# Designing a minibinder for an SRPBCC domain-containing protein

The target was an SRPBCC domain-containing protein from Terriglobia.

Target sequence: MATSKATPDRDSIVAEIHIAAPPERVFQALVDPQQVLRWWGRQGVYRSTEFQSDPRRGGKWRTVGVNADGRNFEASGEYLEIDRPRLLVYSWVASWTGEAKTTVRWELHADKKGTLVRLRHYGLAAYPELAKSYSGWPRMLGWLQAFLERGECCDDGEPAEAR

Starting binder: SFKEAYLELVDELDEVETKSEFRSVYRQVKKLIREVEDSGDNSDENKETLKHLRKMKQAMRFSPHFFFADYLDDQ

The predicted pose of the binder on its target:
């Protein structure tokens, strides 16, 4: 079960989850457009409908998605630091936050049973009103876990090994 | 002050646990935006507060990471 909390300085949201898959599989699921579009979302919540990614330092990423009520959103950024498969850091600008630019850091720590995934979304102190809007990381981490461990996808339940 | 009212709403949003509480905060954000706009007070503090309030309103309405389909269209 994924957990998250805001840090006391109100600058970060931290979350973690364990996934029974090696770090390389986790990393690939985070950056591969064909995988992201299969796991990132659920009917009745939101889902990603477009994902583009150039996963190298200085490369860009972009997603377009739709909320449960049919409204579109997008988010985009730049890959700032990559040490595959252990570290992925990118900037984050989202359509619902105007010009607010924040940073997301993924650490993937191998262990005997798979990967301990640690996420930090930071730079939030400048935008105190936005911290709650980023409280959805545990849900997203749960979708990633379900995809990699059980093959569960947004709408169709297709097994993860199909990719 | 408008800034103090804004910061109180941020604290309330951080503590929201129910759809009813979320809707209440959203209504209060909209109300405060109107109050700041209607004041006609163009101080730097009020301009900055209004920028934050508008960002808050947009995030509450459009973020995919807030609550399911219990989002705000029925207000």
């Amino acid at each position: 079960m994924a957990t998250s909390k805001a840090t006391p300085d109100r600058d970060s949201i931290v979350a973690e989850i364990h996934i029974a898959a090696p770090p390389e599989r986790v990393f690939q699921a985070l950056v591969d457009p064909q995988q992201v579009l299969r796991w990132w979302g659920r009917q009745g919540v939101y889902r990603s409908t477009e994902f583009q990614s150039d996963p190298r330092r200085g490369g860009k990423w972009r997603t377009v998605g739709v909320n449960a009520d049919g409204r579109n959103f997008e988010a985009s950024g730049e890959y700032l630091e990559i040490d595959r498969p252990r570290l992925l850091v990118y900037s984050w600008v989202a359509s619902w936050t105007g010009e607010a630019k924040t940073t997301v850091r993924w650490e993937l720590h191998a262990d005997k049973k798979g990967t301990l995934v640690r996420l930090r979304h930071y730079g939030l102190a400048a935008y105190p009103e936005l911290a709650k809007s980023y409280s959805g990381w545990p849900r997203m981490l749960g979708w990633l876990q379900a995809f990699l461990e059980r093959g569960e996808c947004c709408d169709d339940g297709e097994p993860a090994e199909a990719r | 002050s408008f800034k103090e009212a804004y910061l109180e709403l941020v604290d309330e949003l951080d503590e929201v646990e129910t759809k009813s509480e979320f809707r209440s905060v959203y209504r209060q954000v909209k109300k405060l935006i109107r109050e700041v706009e209607d004041s006609g007070d163009n101080s730097d503090e009020n301009k900055e507060t209004l920028k934050h309030l508008r960002k808050m309103k947009q995030a509450m309405r459009f973020s995919p990471h807030f609550f399911f389909a219990d989002y705000l269209d029925d207000q």

Every structure and change in binding described here was computed, and none was checked by experiment.

## The first and third helices

We began with D14P/F68E. The binder's D14, in the first helix, formed a salt bridge with target R10, while F68 had no steady partner. Under these replacements, predicted binding was worse, and the start remained the running best. No reliable pose emerged, but proline may have disturbed the helix while removing the charge pair.

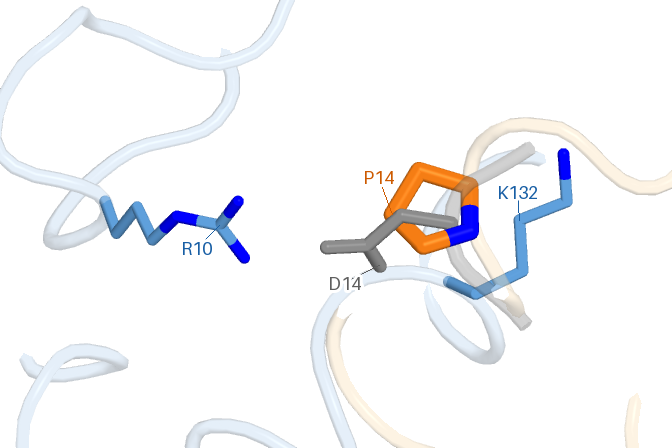
D14P laid onto the earlier pose, with the old side chain gray, the new one orange, and target R10 and K132 blue. Only one of the repeated predictions is pictured each time, with dashes for its possible hydrogen bonds; the text counts only contacts that most of the models share.

Next came A59E/F62I, in the third helix. The backbones of A59 and F62 hydrogen-bonded to target W96 and N67, respectively, and F62 leaned against target R71. The change sharply decreased predicted affinity. The binder could not be placed with confidence; perhaps glutamate did not fit where the two backbones met.

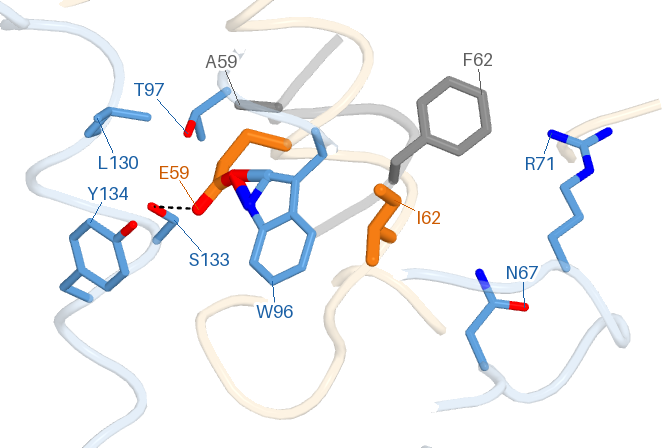
A59E/F62I near target N67, R71 and W96.

In F22Y/K55I, the second helix's F22 had no regular contact, while the third helix's K55 paired with target E99 and lay against Y127, E129 and L130. If tested, this design should come out far ahead, and it became the running best. I55 gave up the salt bridge but kept the other three neighbours, and in a shifted pose the binder's H52 reached target Y127. A compact hydrophobic side chain probably suited this patch, although Y22, still without a partner, was never assessed separately.

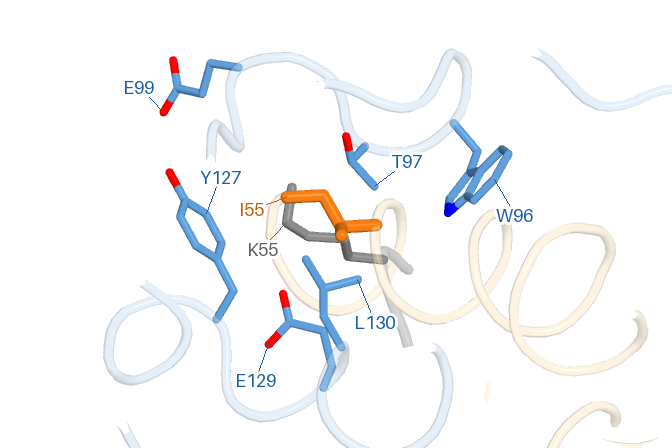
K55I among target E99, Y127, E129 and L130.

## The helices and the adjoining loop

On that new background came D14R/F62V/F66R. D14 now only grazed target K132, F62 rested on target R71, and F66, in the loop after the third helix, met target Y46. With these replacements, modelled binding was worse. V62 contacted target W96 and N67, R66 also bonded to N67, and the binder shifted, with H52 and I55 losing target Y127. That loss may have hurt, as may the positive R14 sitting beside target R10.

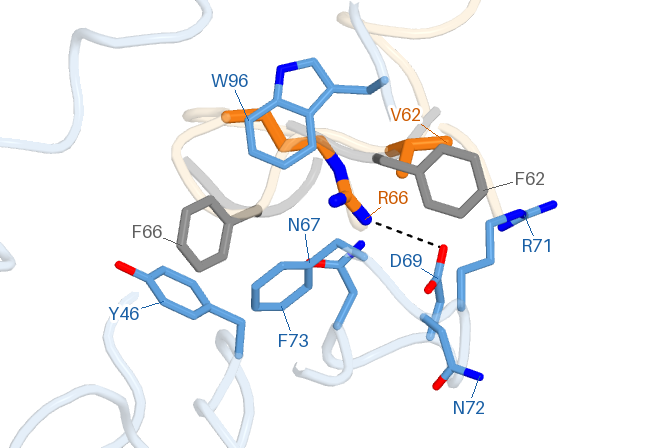
F62V/F66R with target Y46, N67, R71 and W96.

K51I/F62Y altered two third-helix residues: K51, salt-bridged to target E99, and F62, against target R71. The change left predicted affinity about the same, and was not kept. I51 found no lasting contact and Y62 settled on target W96, suggesting that the salt bridge was dispensable or its loss was offset.

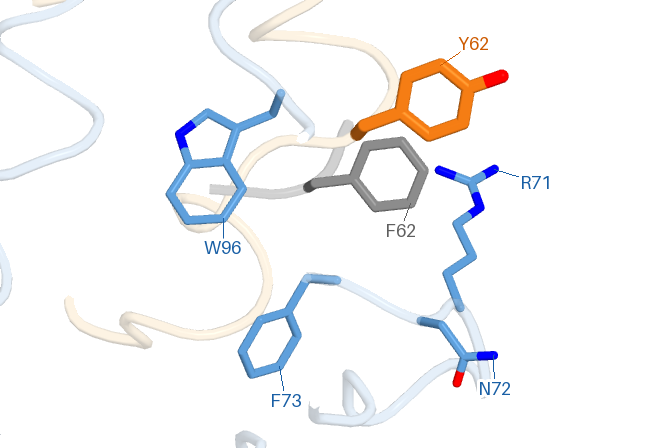
F62Y near target R71 and W96.

In Y6S/A69S, the first helix's Y6 both lay against target E129 and hydrogen-bonded to it, while the loop's A69 brushed target V45. In a test, this design should fall behind the running best. The pose moved, and neither serine held a contact. Serine was probably too short to cover E129 as the ring had.

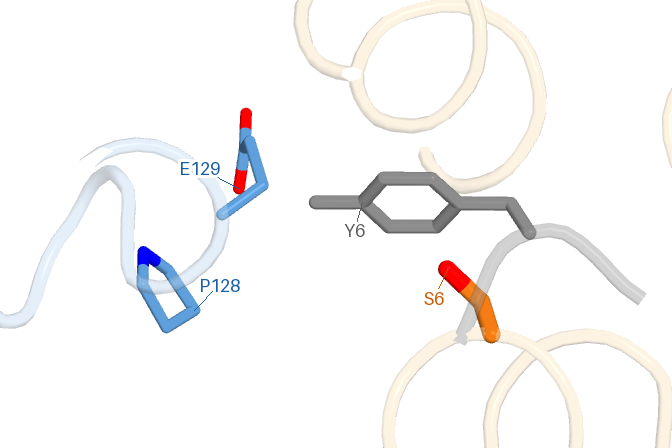
Y6S beside target P128 and E129.

Then came I55T/F66L/F67W. I55 sat on the target's Y127, E129 and L130, F66 on its Y46, and F67 on its S133. Under these replacements, computed binding was essentially unaffected. In a shifted pose, T55 met target T97, E129 and L130, L66 met target K132 and S133, and W67 skimmed target R139, while H52 lost target Y127. Threonine branches like isoleucine, so it may have filled the space adequately.

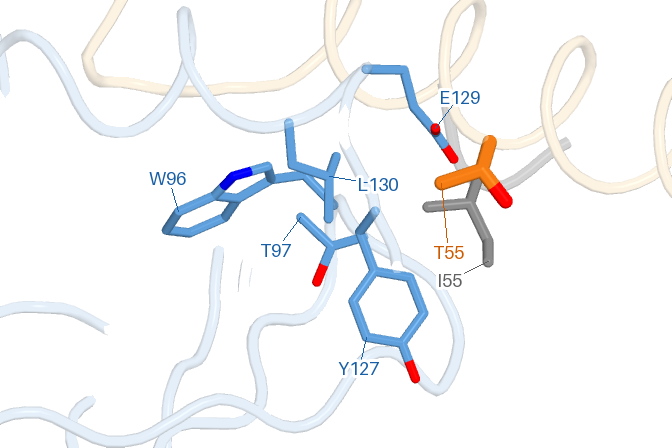
I55T with target T97, Y127, E129 and L130.

D38N/I55F/H65P revisited I55 on that patch, along with the second helix's D38, which had no steady contact, and the loop's H65, which grazed target D69. The change decreased expected affinity. The pose shifted, with F55 against target E99, Y127 and E129, P65 against target N67, and N38 unengaged. The ring may have been too bulky to settle against target L130, or proline may have constrained the loop.

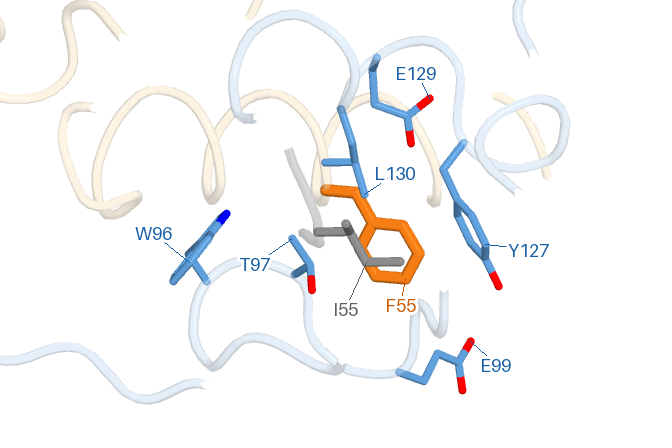
I55F among target E99, Y127, E129 and L130.

## The loop and its helical neighbours

F66Y/A69Q changed the loop where F66 touched target Y46 and A69 brushed target V45. If tested, it should come out level with the running best. Y66 lay against target K132 and Q69 against V45, apparently trading one set of contacts for a comparable one.

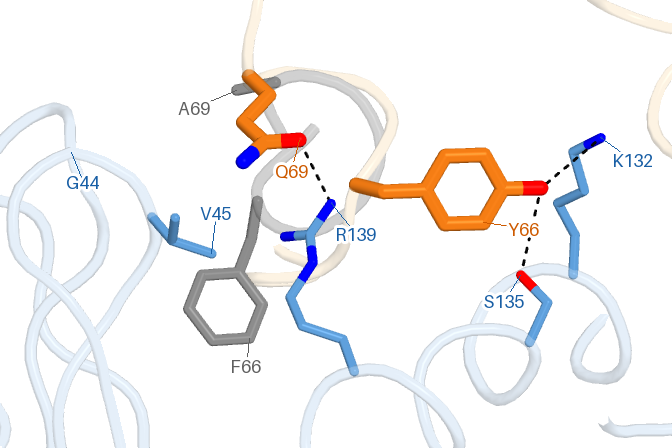
F66Y/A69Q near target V45 and K132, with the old binder laid onto the new pose.

In F67E/D70A, F67 rested on target S133, and D70 lightly touched target V45, Y46, G136 and R139. Under this pair, predicted binding was about the same. E67 formed a salt bridge with target R139, and A70 just reached target D69. The new charge pair may only have repaid the lost packing.

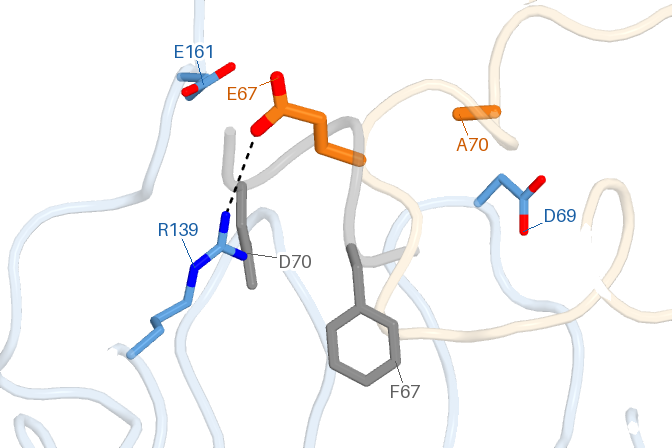
F67E/D70A near target D69 and R139, with the old binder laid onto the new pose.

Y6R/S63N replaced the tyrosine bonded to target E129 and the loop serine resting on target W96. The change lowered predicted affinity. Yet the contacts looked attractive: R6 salt-bridged E129, and N63 kept W96 while hydrogen-bonding to target S133. They did not explain the result, though losing the aromatic ring may have mattered.

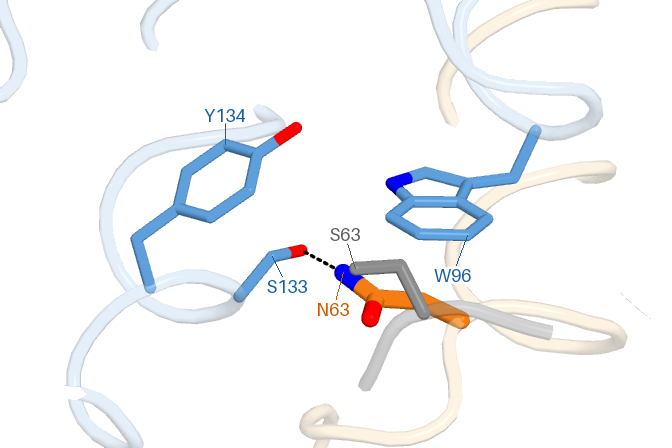
S63N beside target W96 and S133.

R61K/F66N involved the third helix's R61, close to the like charge of target R71, and F66, on target Y46. A test should find this design even with the running best. K61 had no stable contact, and N66 made a backbone hydrogen bond with target S133. As the pose moved, binder S63 bonded to target W96 and S133, and binder H65 reached target W92. Why these additions brought no gain was unclear.

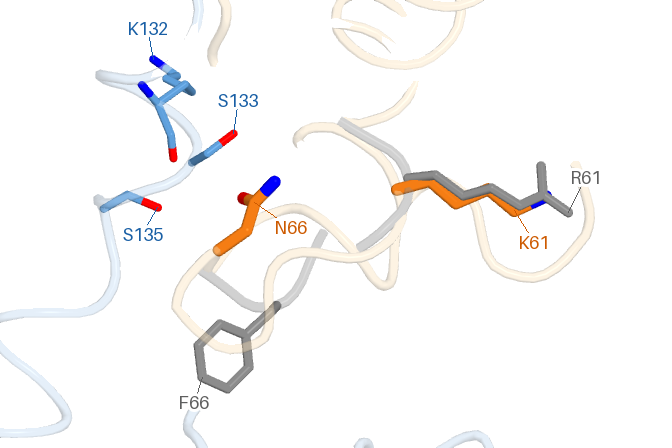
R61K/F66N with target K132 and S133, the old binder laid onto the new pose.

With Y6W/H65F we returned to Y6, on target E129, and H65, barely reaching target D69. Under these replacements, modelled binding was much the same. W6 lay on target P128, and F65 nestled among target Y46, W92, S133 and Y134. Another ring may have sufficed at position 6, or the loop's new packing may have balanced the lost hydrogen bond.

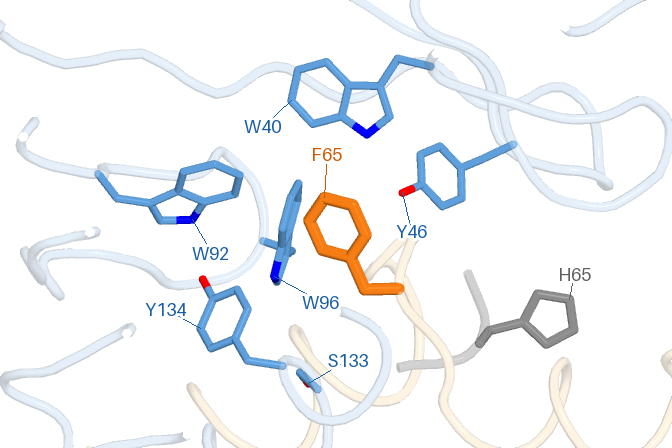
H65F among target Y46, W92, S133 and Y134, with the old binder laid onto the new pose.

V10N/Q58I/F66M spanned the interface: V10 touched target P128 and E129, Q58 target W96, and F66 target Y46. The change greatly decreased computed affinity. N10 and I58 kept the same neighbours, M66 moved to target K132 and S133, and binder F67 gained target R139. The contacts offered little explanation, but burying a polar asparagine against the target's proline may have been costly.

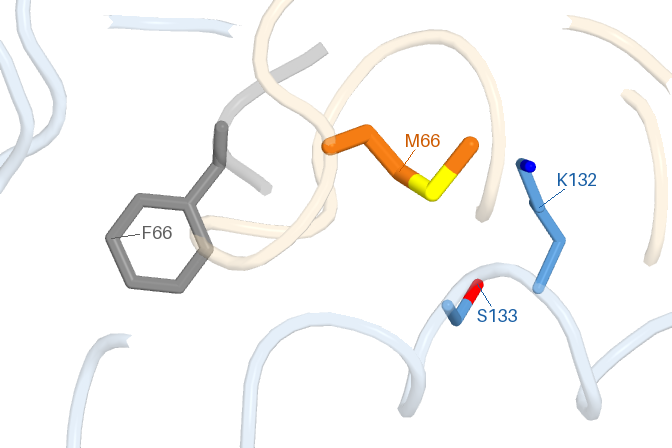
F66M beside target K132 and S133, with the old binder laid onto the new pose.

In H52Q/F66M/D73L, H52 lay against target Y127 and hydrogen-bonded to target E129, F66 met target Y46, and D73 salt-bridged target R139. If tested, this design should land far behind the running best. Q52 kept only packing against E129, L73 lost its partner, and M66 again met target K132 and S133. The shifted binder gained some contacts, but V10, K51 and I55 lost target E129, E99 and Y127, respectively. Losing two anchors probably hurt, though methionine could also have contributed.

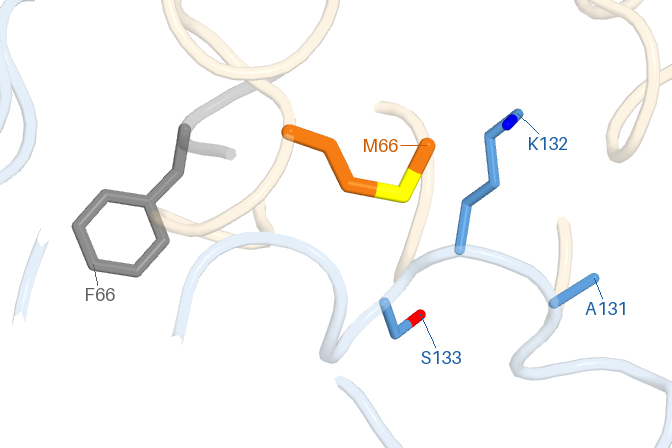
F66M near target A131, K132 and S133, with the old binder laid onto the new pose.

D14N/F66V was also built on F22Y/K55I, where D14 grazed target K132 and F66 touched target Y46. Under this pair, predicted binding was better, and the design became the running best. N14 lightly touched target P128, A131 and K132, and V66 brushed target K132 and S133. Meanwhile, binder H65 gained a hydrogen bond to target Y46 and packing against W96, and binder F67 reached target R139. The smaller valine may have let its neighbours settle, but its effect could not be separated from that of N14.

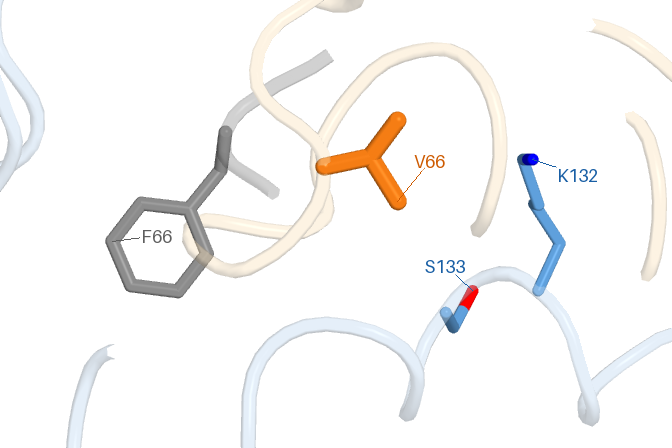
F66V beside target K132 and S133, with the old binder laid onto the new pose.

From there came S20E/H65M/F67S. The second helix's S20 had no steady partner, H65 engaged target Y46 and W96, and F67 lay on target R139. The change increased predicted affinity, and all three replacements were kept. E20 remained unengaged and S67 only skimmed R139, while M65 lay against target Y134, G136 and W137. A flexible hydrophobic chain plausibly suited that aromatic patch, although no design isolated it.

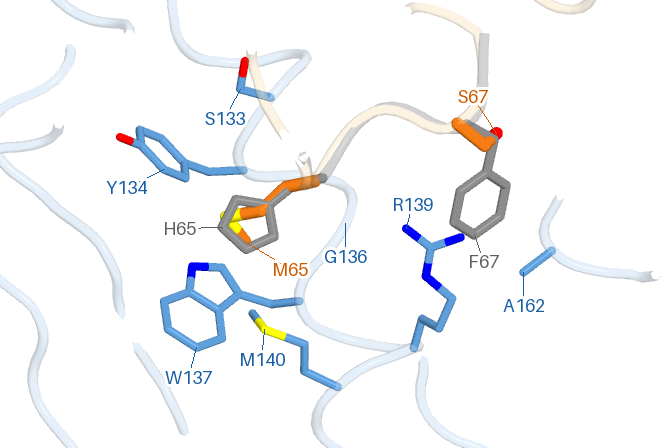
H65M/F67S with target Y134, G136, W137 and R139.

## The whole interface

That design was the overall best, carrying D14N/S20E/F22Y/K55I/H65M/F66V/F67S. It was predicted to bind far better than the start, with a confidently modelled interface.

Final binder: SFKEAYLELVDELNEVETKEEYRSVYRQVKKLIREVEDSGDNSDENKETLKHLRIMKQAMRFSPMVSFADYLDDQ

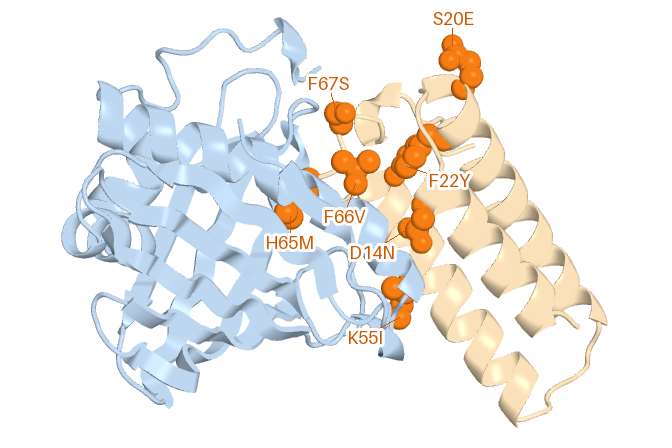
The final complex, with the target pale blue, the binder pale orange, and side chains that differ from the start as orange spheres.

So what did this target want? Replacements always came in groups, so the answers are inferences. Along the target's Y127 to K132 stretch, the predictions favored a binder with an aromatic ring at 6, hydrophobic valine at 10, hydrogen-bonding histidine at 52 and a compact, branched side chain at 55. Around target W96 and R71, they favored keeping the binder's small A59 and S63, with Q58 and P64 alongside and an aromatic residue at 62. Further along the loop, the preferred combination put methionine at 65, against target Y134 and W137, and a small valine at 66, though several other residues were tolerated there.

The predictions went against designs with proline at binder position 14 or 65, arginine beside target R10, glutamate at 59, phenylalanine at 55 or methionine at 66, and against the one that gave up both H52 and the D73 salt bridge. Overall, they seemed to favor side chains that fitted the surface, while an added salt bridge or hydrogen bond was no guarantee of a gain.